Side-chain swaps in a minibinder against a DUF4376 protein

The starting design was a helical minibinder of 83 residues, modelled with its first helix lying along a helical face of the target, a DUF4376 domain-containing protein from Chitiniphilus shinanonensis. All structures and effects described here were computed, and none has been confirmed by experiment.

Target sequence: MYRTTLSPDLIDRLDLDGAVTTIPRGHGLWGEYQAWLDEGNTPIPSPATGNPSPRQQLTTTIATTRYQRETAGTTIELAGATVPVLTEREAIAVLTSAIVAGESLGNWPTGWKFADNVFRPVTPDDLRAAALACHAHVQAAFAWEAGELARLAATPDESLDRFEIGNAQS

Starting design: DDDDDQDKKFKEFIEILILFFEIFKQYLEHDPEYGGDEEFIEKMLELFEEFIEKLKKVKNDDEFKEVYEEFQEKKEEIVELAQ

From the binder's first helix, F13 and L17 rested on the target's V100, I16 on R128 and L132, F20 and F24 on I92, and L19 and I23 on H135. Further along, the binder's Q26 hydrogen-bonded to the target's Q139, and Y27 lay against the target's E70, R89 and F142. In the following loop, D31 formed salt bridges with the target's R66 and R89, while F64 and Y68, from the third helix, also leaned on V100. Each round was compared with the reference, meaning the best design up to that point, and every swap was made in the binder.

The first round tried I23T, which was predicted to be harmless. Isoleucine had packed against the target's H135 and V138. Threonine kept the V138 contact and hydrogen-bonded to H135, so a polar interaction may have made up for the lost nonpolar surface. The starting design remained the reference.

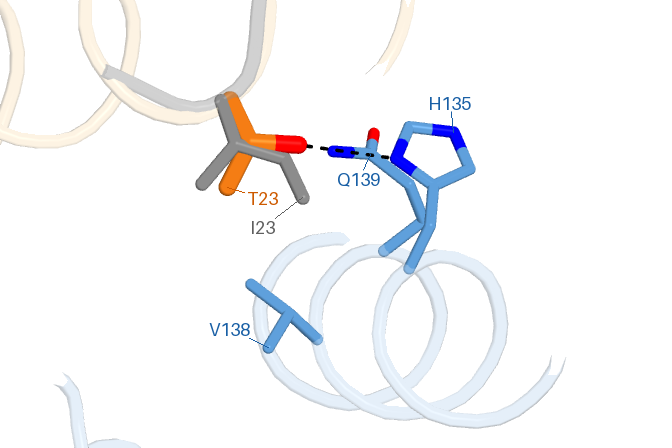
I23T beside the target's H135, V138 and Q139, with the old side chain in gray, the new one in orange and target residues in blue. Here and below, any dashes link polar atoms that lie close in one sampled model; the text counts only contacts that most of the models share.

Next came I16V together with Y27M, and the pair fell behind in the prediction. I16 had touched the target's R128 and L132, and Y27 its E70, R89 and F142. The variant could not be placed reliably, so its contacts are unknown. Both replacements were smaller, but neither can be blamed separately, and both were dropped.

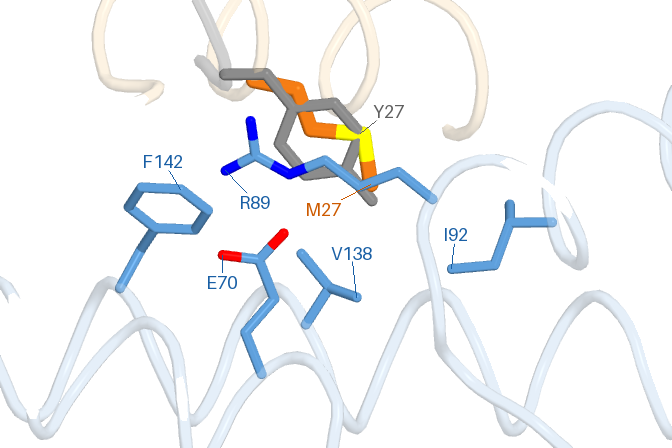
Y27M with the target's E70, R89, I92, V138 and F142.

F64L, in the third helix, was expected to make a weaker binder. The phenylalanine had rested on the target's V100, and with leucine the binding geometry became uncertain. Perhaps the shorter side chain could not cover the same surface. F64 stayed.

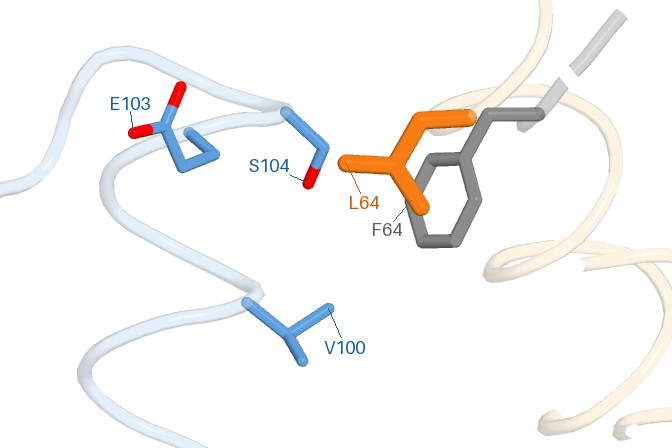
F64L near the target's V100, E103 and S104.

Back on the first helix, L19I came out far behind in the prediction. Leucine had packed on the target's H135, and its isomer gave no trustworthy arrangement of the complex. Isoleucine branches closer to the backbone, which may have spoiled the fit or the helix itself.

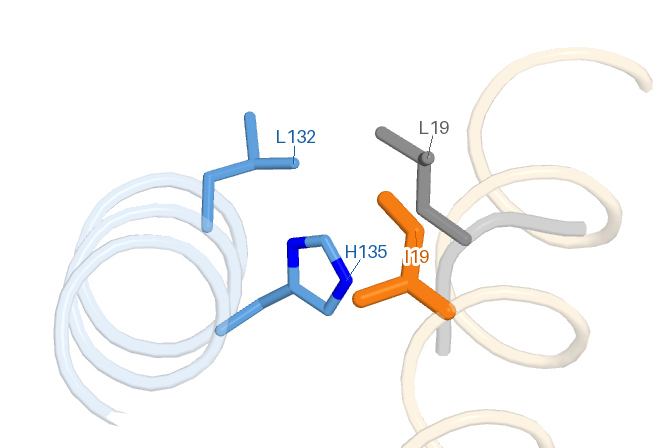
L19I next to the target's L132 and H135.

At the same position, L19Y was also predicted to be harmful, though less severely. Again the model offered no dependable contacts to compare with leucine's hold on the target's H135. Taken together, these swaps suggested that the site cared about shape as well as hydrophobicity, and L19 was retained.

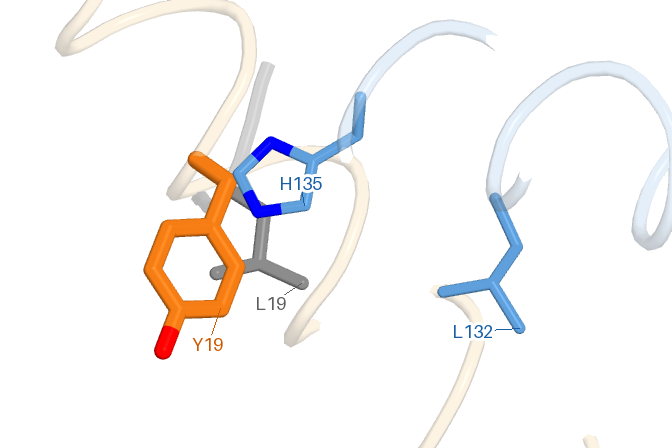
L19Y alongside the target's L132 and H135.

F13Y was expected neither to help nor to hurt. Phenylalanine had lain on the target's I99, V100 and E103. Tyrosine instead packed on W108, P124 and R128, hydrogen-bonding to D125 and to the backbone of P124 and D125. Meanwhile, the binder's F10 and L17 picked up E103 and I99. This looked like an even trade, and the reference was unchanged.

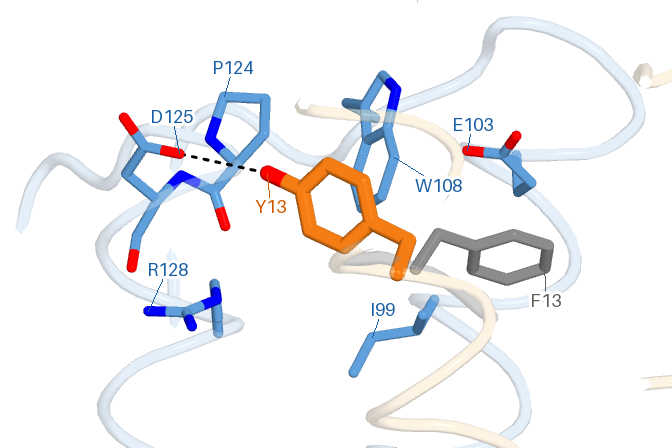
F13Y among the target's I99, E103, W108, P124, D125 and R128.

With F24E, the design was expected to bind more weakly. The ring had covered the target's I92, whereas glutamate found no lasting partner. The binder's Q26 also lost its bond to the target's Q139, and F64 came off V100. A charged group was probably a poor match for this nonpolar patch, and it was not kept.

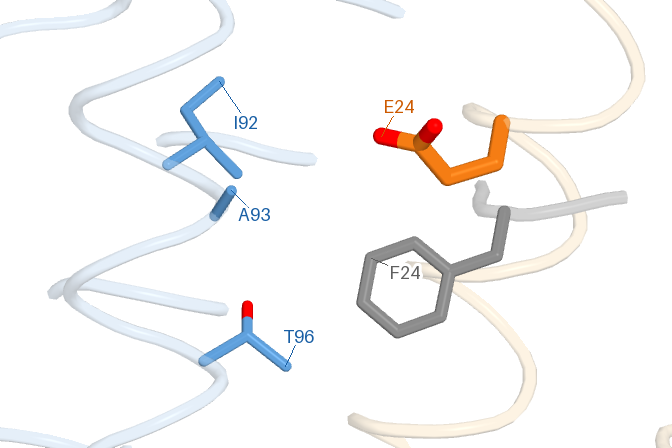
F24E facing the target's I92, A93 and T96.

Y27F came out ahead in the prediction. Without the hydroxyl, the ring still packed on the target's E70 and R89, but touched V138 in place of F142. The binder's F24 gained the target's A93, and K9 no longer sat close to the like charge of the target's R128. The hydroxyl had shown no hydrogen bond to the target, so removing it plausibly let the ring settle at little cost. This design became the reference.

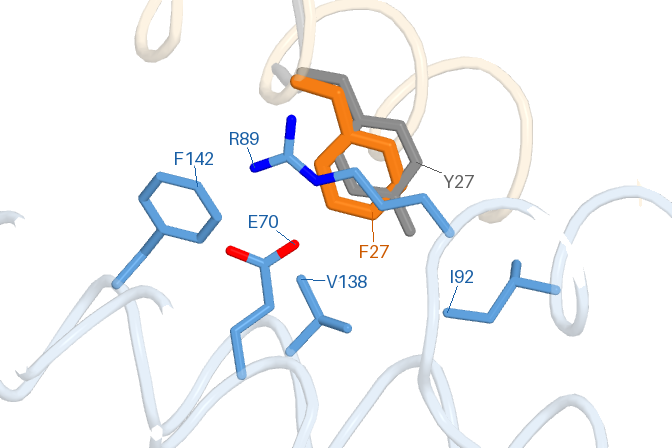
Y27F amid the target's E70, R89, I92, V138 and F142.

The following round made F24Y, which was expected to hurt. In the new reference, F24 packed on the target's I92, A93 and T96. Tyrosine exchanged that packing for a hydrogen bond to T96, and a new salt bridge between the binder's K9 and the target's D125 did not rescue it. As with glutamate, adding polarity here seemed to cost useful nonpolar contact, so F24 remained.

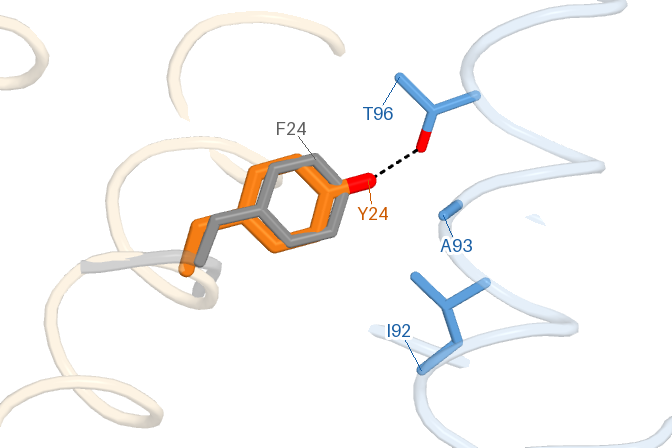
F24Y with the target's I92, A93 and T96.

D61N, in the third helix, was predicted to be helpful. Aspartate had only grazed the target's E103 and S104. Asparagine packed against S104 and hydrogen-bonded to its backbone, and the binder's F64 reached S104 as well. The likely explanation is that an amide can donate a hydrogen bond, which a carboxylate cannot, and brings no negative charge near E103. N61 joined F27 in the reference.

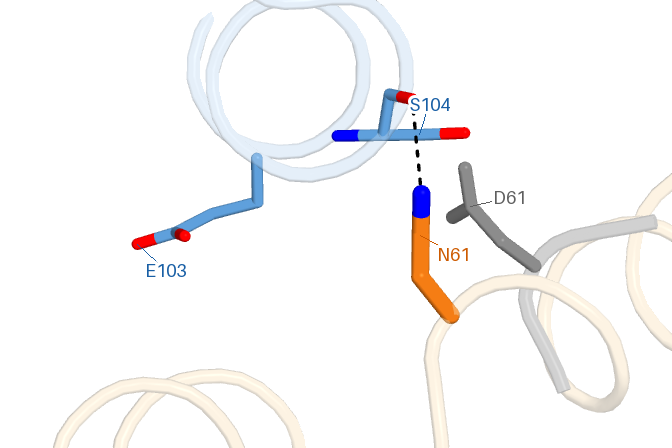
D61N beside the target's E103 and S104.

I16L and F64H were then made together, and the result was expected to be a much weaker binder. Position 16 moved from the target's R128 onto I99, A131 and L132. Histidine at 64 left the target's V100 and scarcely reached S104, while the binder's L17 lost V100 and N61 lost its hold on S104. These losses pointed toward the histidine, although this round alone could not separate the swaps. The pair was set aside.

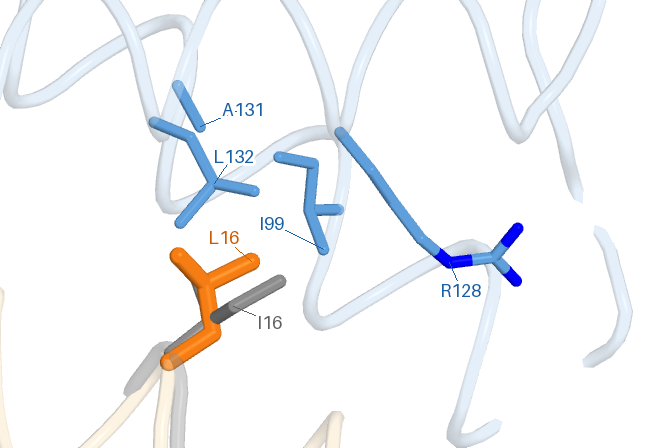
I16L with the target's I99, R128, A131 and L132.

The loop swap P32K was predicted to be very harmful. Neither proline nor lysine touched the target consistently, so direct contacts did not explain the result. The binder shifted on the target, however, and the backbone of its H30 lost a hydrogen bond to the target's R66. Proline may have held the loop in shape, or lysine may have been unwelcome near the target's arginines. P32 was kept.

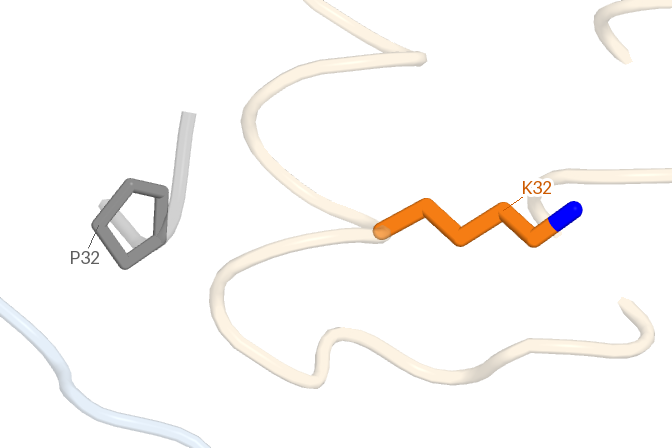
P32K, with no target residue close enough to be drawn.

F21Y came out level in the prediction. Phenylalanine had no regular contact with the target, and tyrosine merely brushed its T96. The binder's Q26 lost its hydrogen bond to the target's Q139 without an evident penalty. Position 21 appeared to be peripheral, and the reference stood.

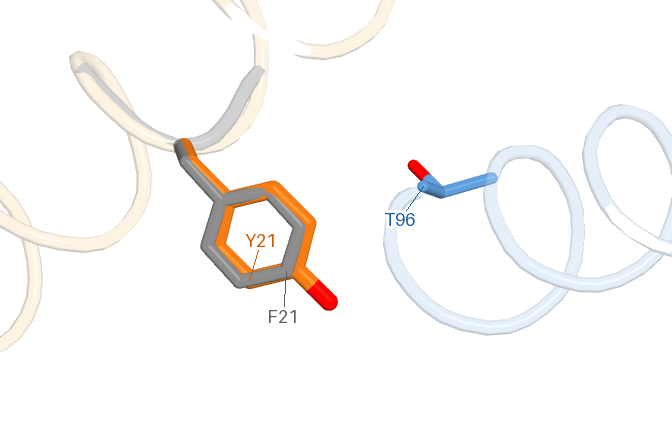
F21Y near the target's T96.

F13H was expected to hurt badly. Histidine gave up the target's I99 and V100, hydrogen-bonded to E103 and R128, and packed on those residues and W108. Elsewhere, the binder's N61 lost the target's S104, and H30 its backbone bond to R66. Tyrosine had made a similar move harmlessly, so leaving V100 was unlikely to be the whole cause. The smaller, more polar ring may have supported the interface less well, and F13 stayed.

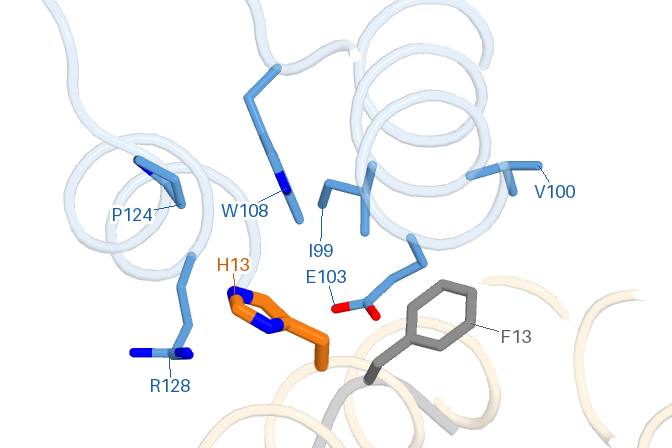
F13H among the target's I99, V100, E103, W108, P124 and R128.

I16L returned, this time with Y34Q, and the combination was expected to be a stronger binder. Leucine again left the target's R128 for I99, A131 and L132, a nonpolar setting that should suit it. In the loop, Y34 had only skimmed the target's R89, and glutamine made no persistent contact. The credit could not be divided, but leucine's matching contacts in both pairings made F64H the likelier cause of the earlier setback. Both L16 and Q34 were carried forward.

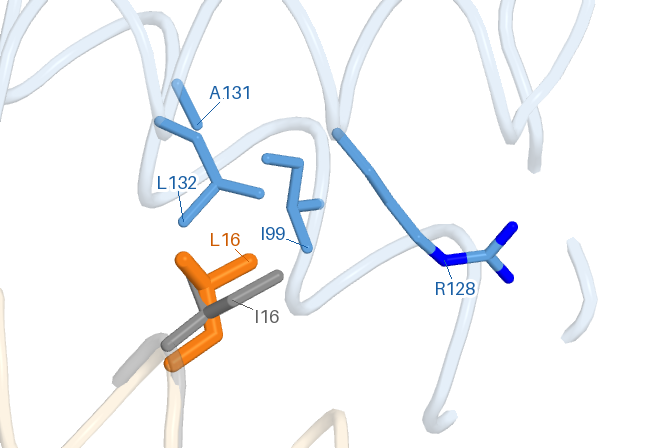
I16L in the vicinity of the target's I99, R128, A131 and L132.

Another round introduced I23L, which was expected to help. Leucine packed on the target's H135 and V138, just as isoleucine had. The binder's F20 gained H135, while F13 let go of the target's I99. With the same partners before and after, the contacts explained little. Leucine may simply have fitted better, or favored the helix more than the beta-branched isoleucine and threonine. It entered the reference.

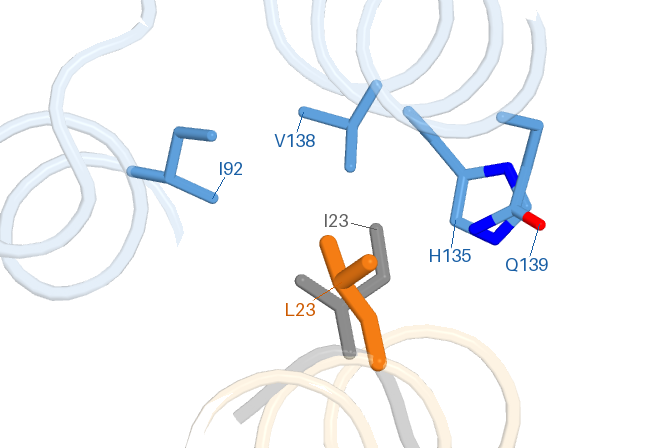
I23L with the target's I92, H135, V138 and Q139.

F20L was predicted to make little difference. Phenylalanine had touched the target's I92, A131 and H135, whereas leucine touched T96 and A131. The binder's L23 took over I92 and F13 regained I99, although N61 lost a hydrogen bond to the target's S104. Neighboring side chains apparently compensated for the missing ring, and the reference kept F20.

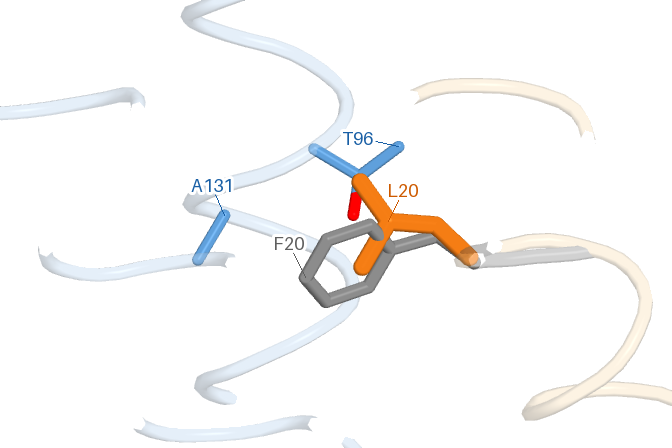
F20L beside the target's T96 and A131.

F27V came out behind in the prediction. Valine preserved the backbone hydrogen bond and packing with the target's R89 and touched F142, but lost E70 and V138. It was probably too short to span the site as a ring did, and the swap was discarded.

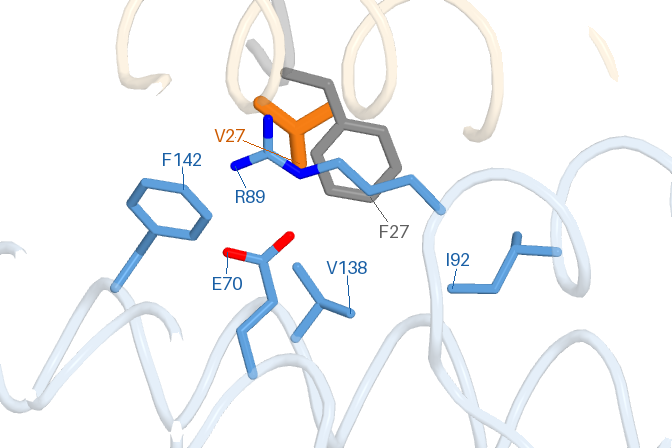
F27V with the target's E70, R89, I92, V138 and F142.

The best design overall was therefore the reference reached with I23L, carrying I16L, I23L, Y27F, Y34Q and D61N. Its interface was modelled with confidence, and it was expected to be a much stronger binder than the starting design.

Final design: DDDDDQDKKFKEFIELLILFFELFKQFLEHDPEQGGDEEFIEKMLELFEEFIEKLKKVKNNDEFKEVYEEFQEKKEEIVELAQ

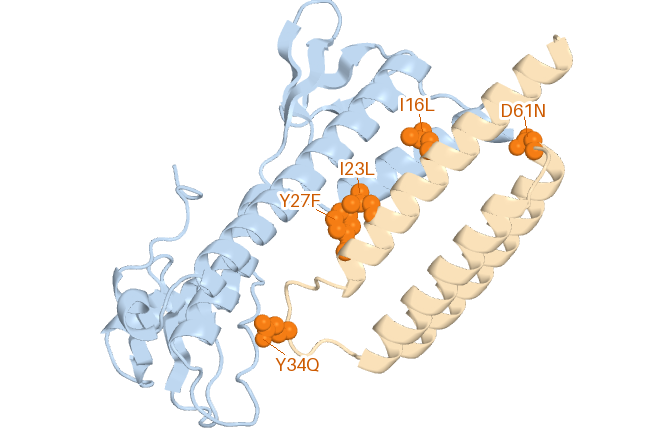
The whole final complex, with the target in pale blue, the binder in pale orange and side chains that differ from the start as orange spheres.

For this target, the predictions favored a largely nonpolar face on the binder's first helix. They preferred leucine at 19 and 23 against the target's H135, and phenylalanine at 24 over its I92, A93 and T96 and at 27 against its E70, R89 and V138. Leucine at 16 sat well on the target's I99 and L132, though it was never tested alone. Position 13 accepted phenylalanine or tyrosine, and 20 accepted phenylalanine or leucine. On the third helix, the predictions favored phenylalanine at 64 over the target's V100 and a neutral amide at 61 to bond with its S104.

The changes they disfavored were polar groups at 24, histidine at 13, isoleucine or tyrosine at 19, smaller side chains at 27 and 64, and lysine in place of the loop proline at 32. A new hydrogen bond was predicted to help where it added to the packing, as at 61, but bonds gained by giving up existing nonpolar contacts at best broke even.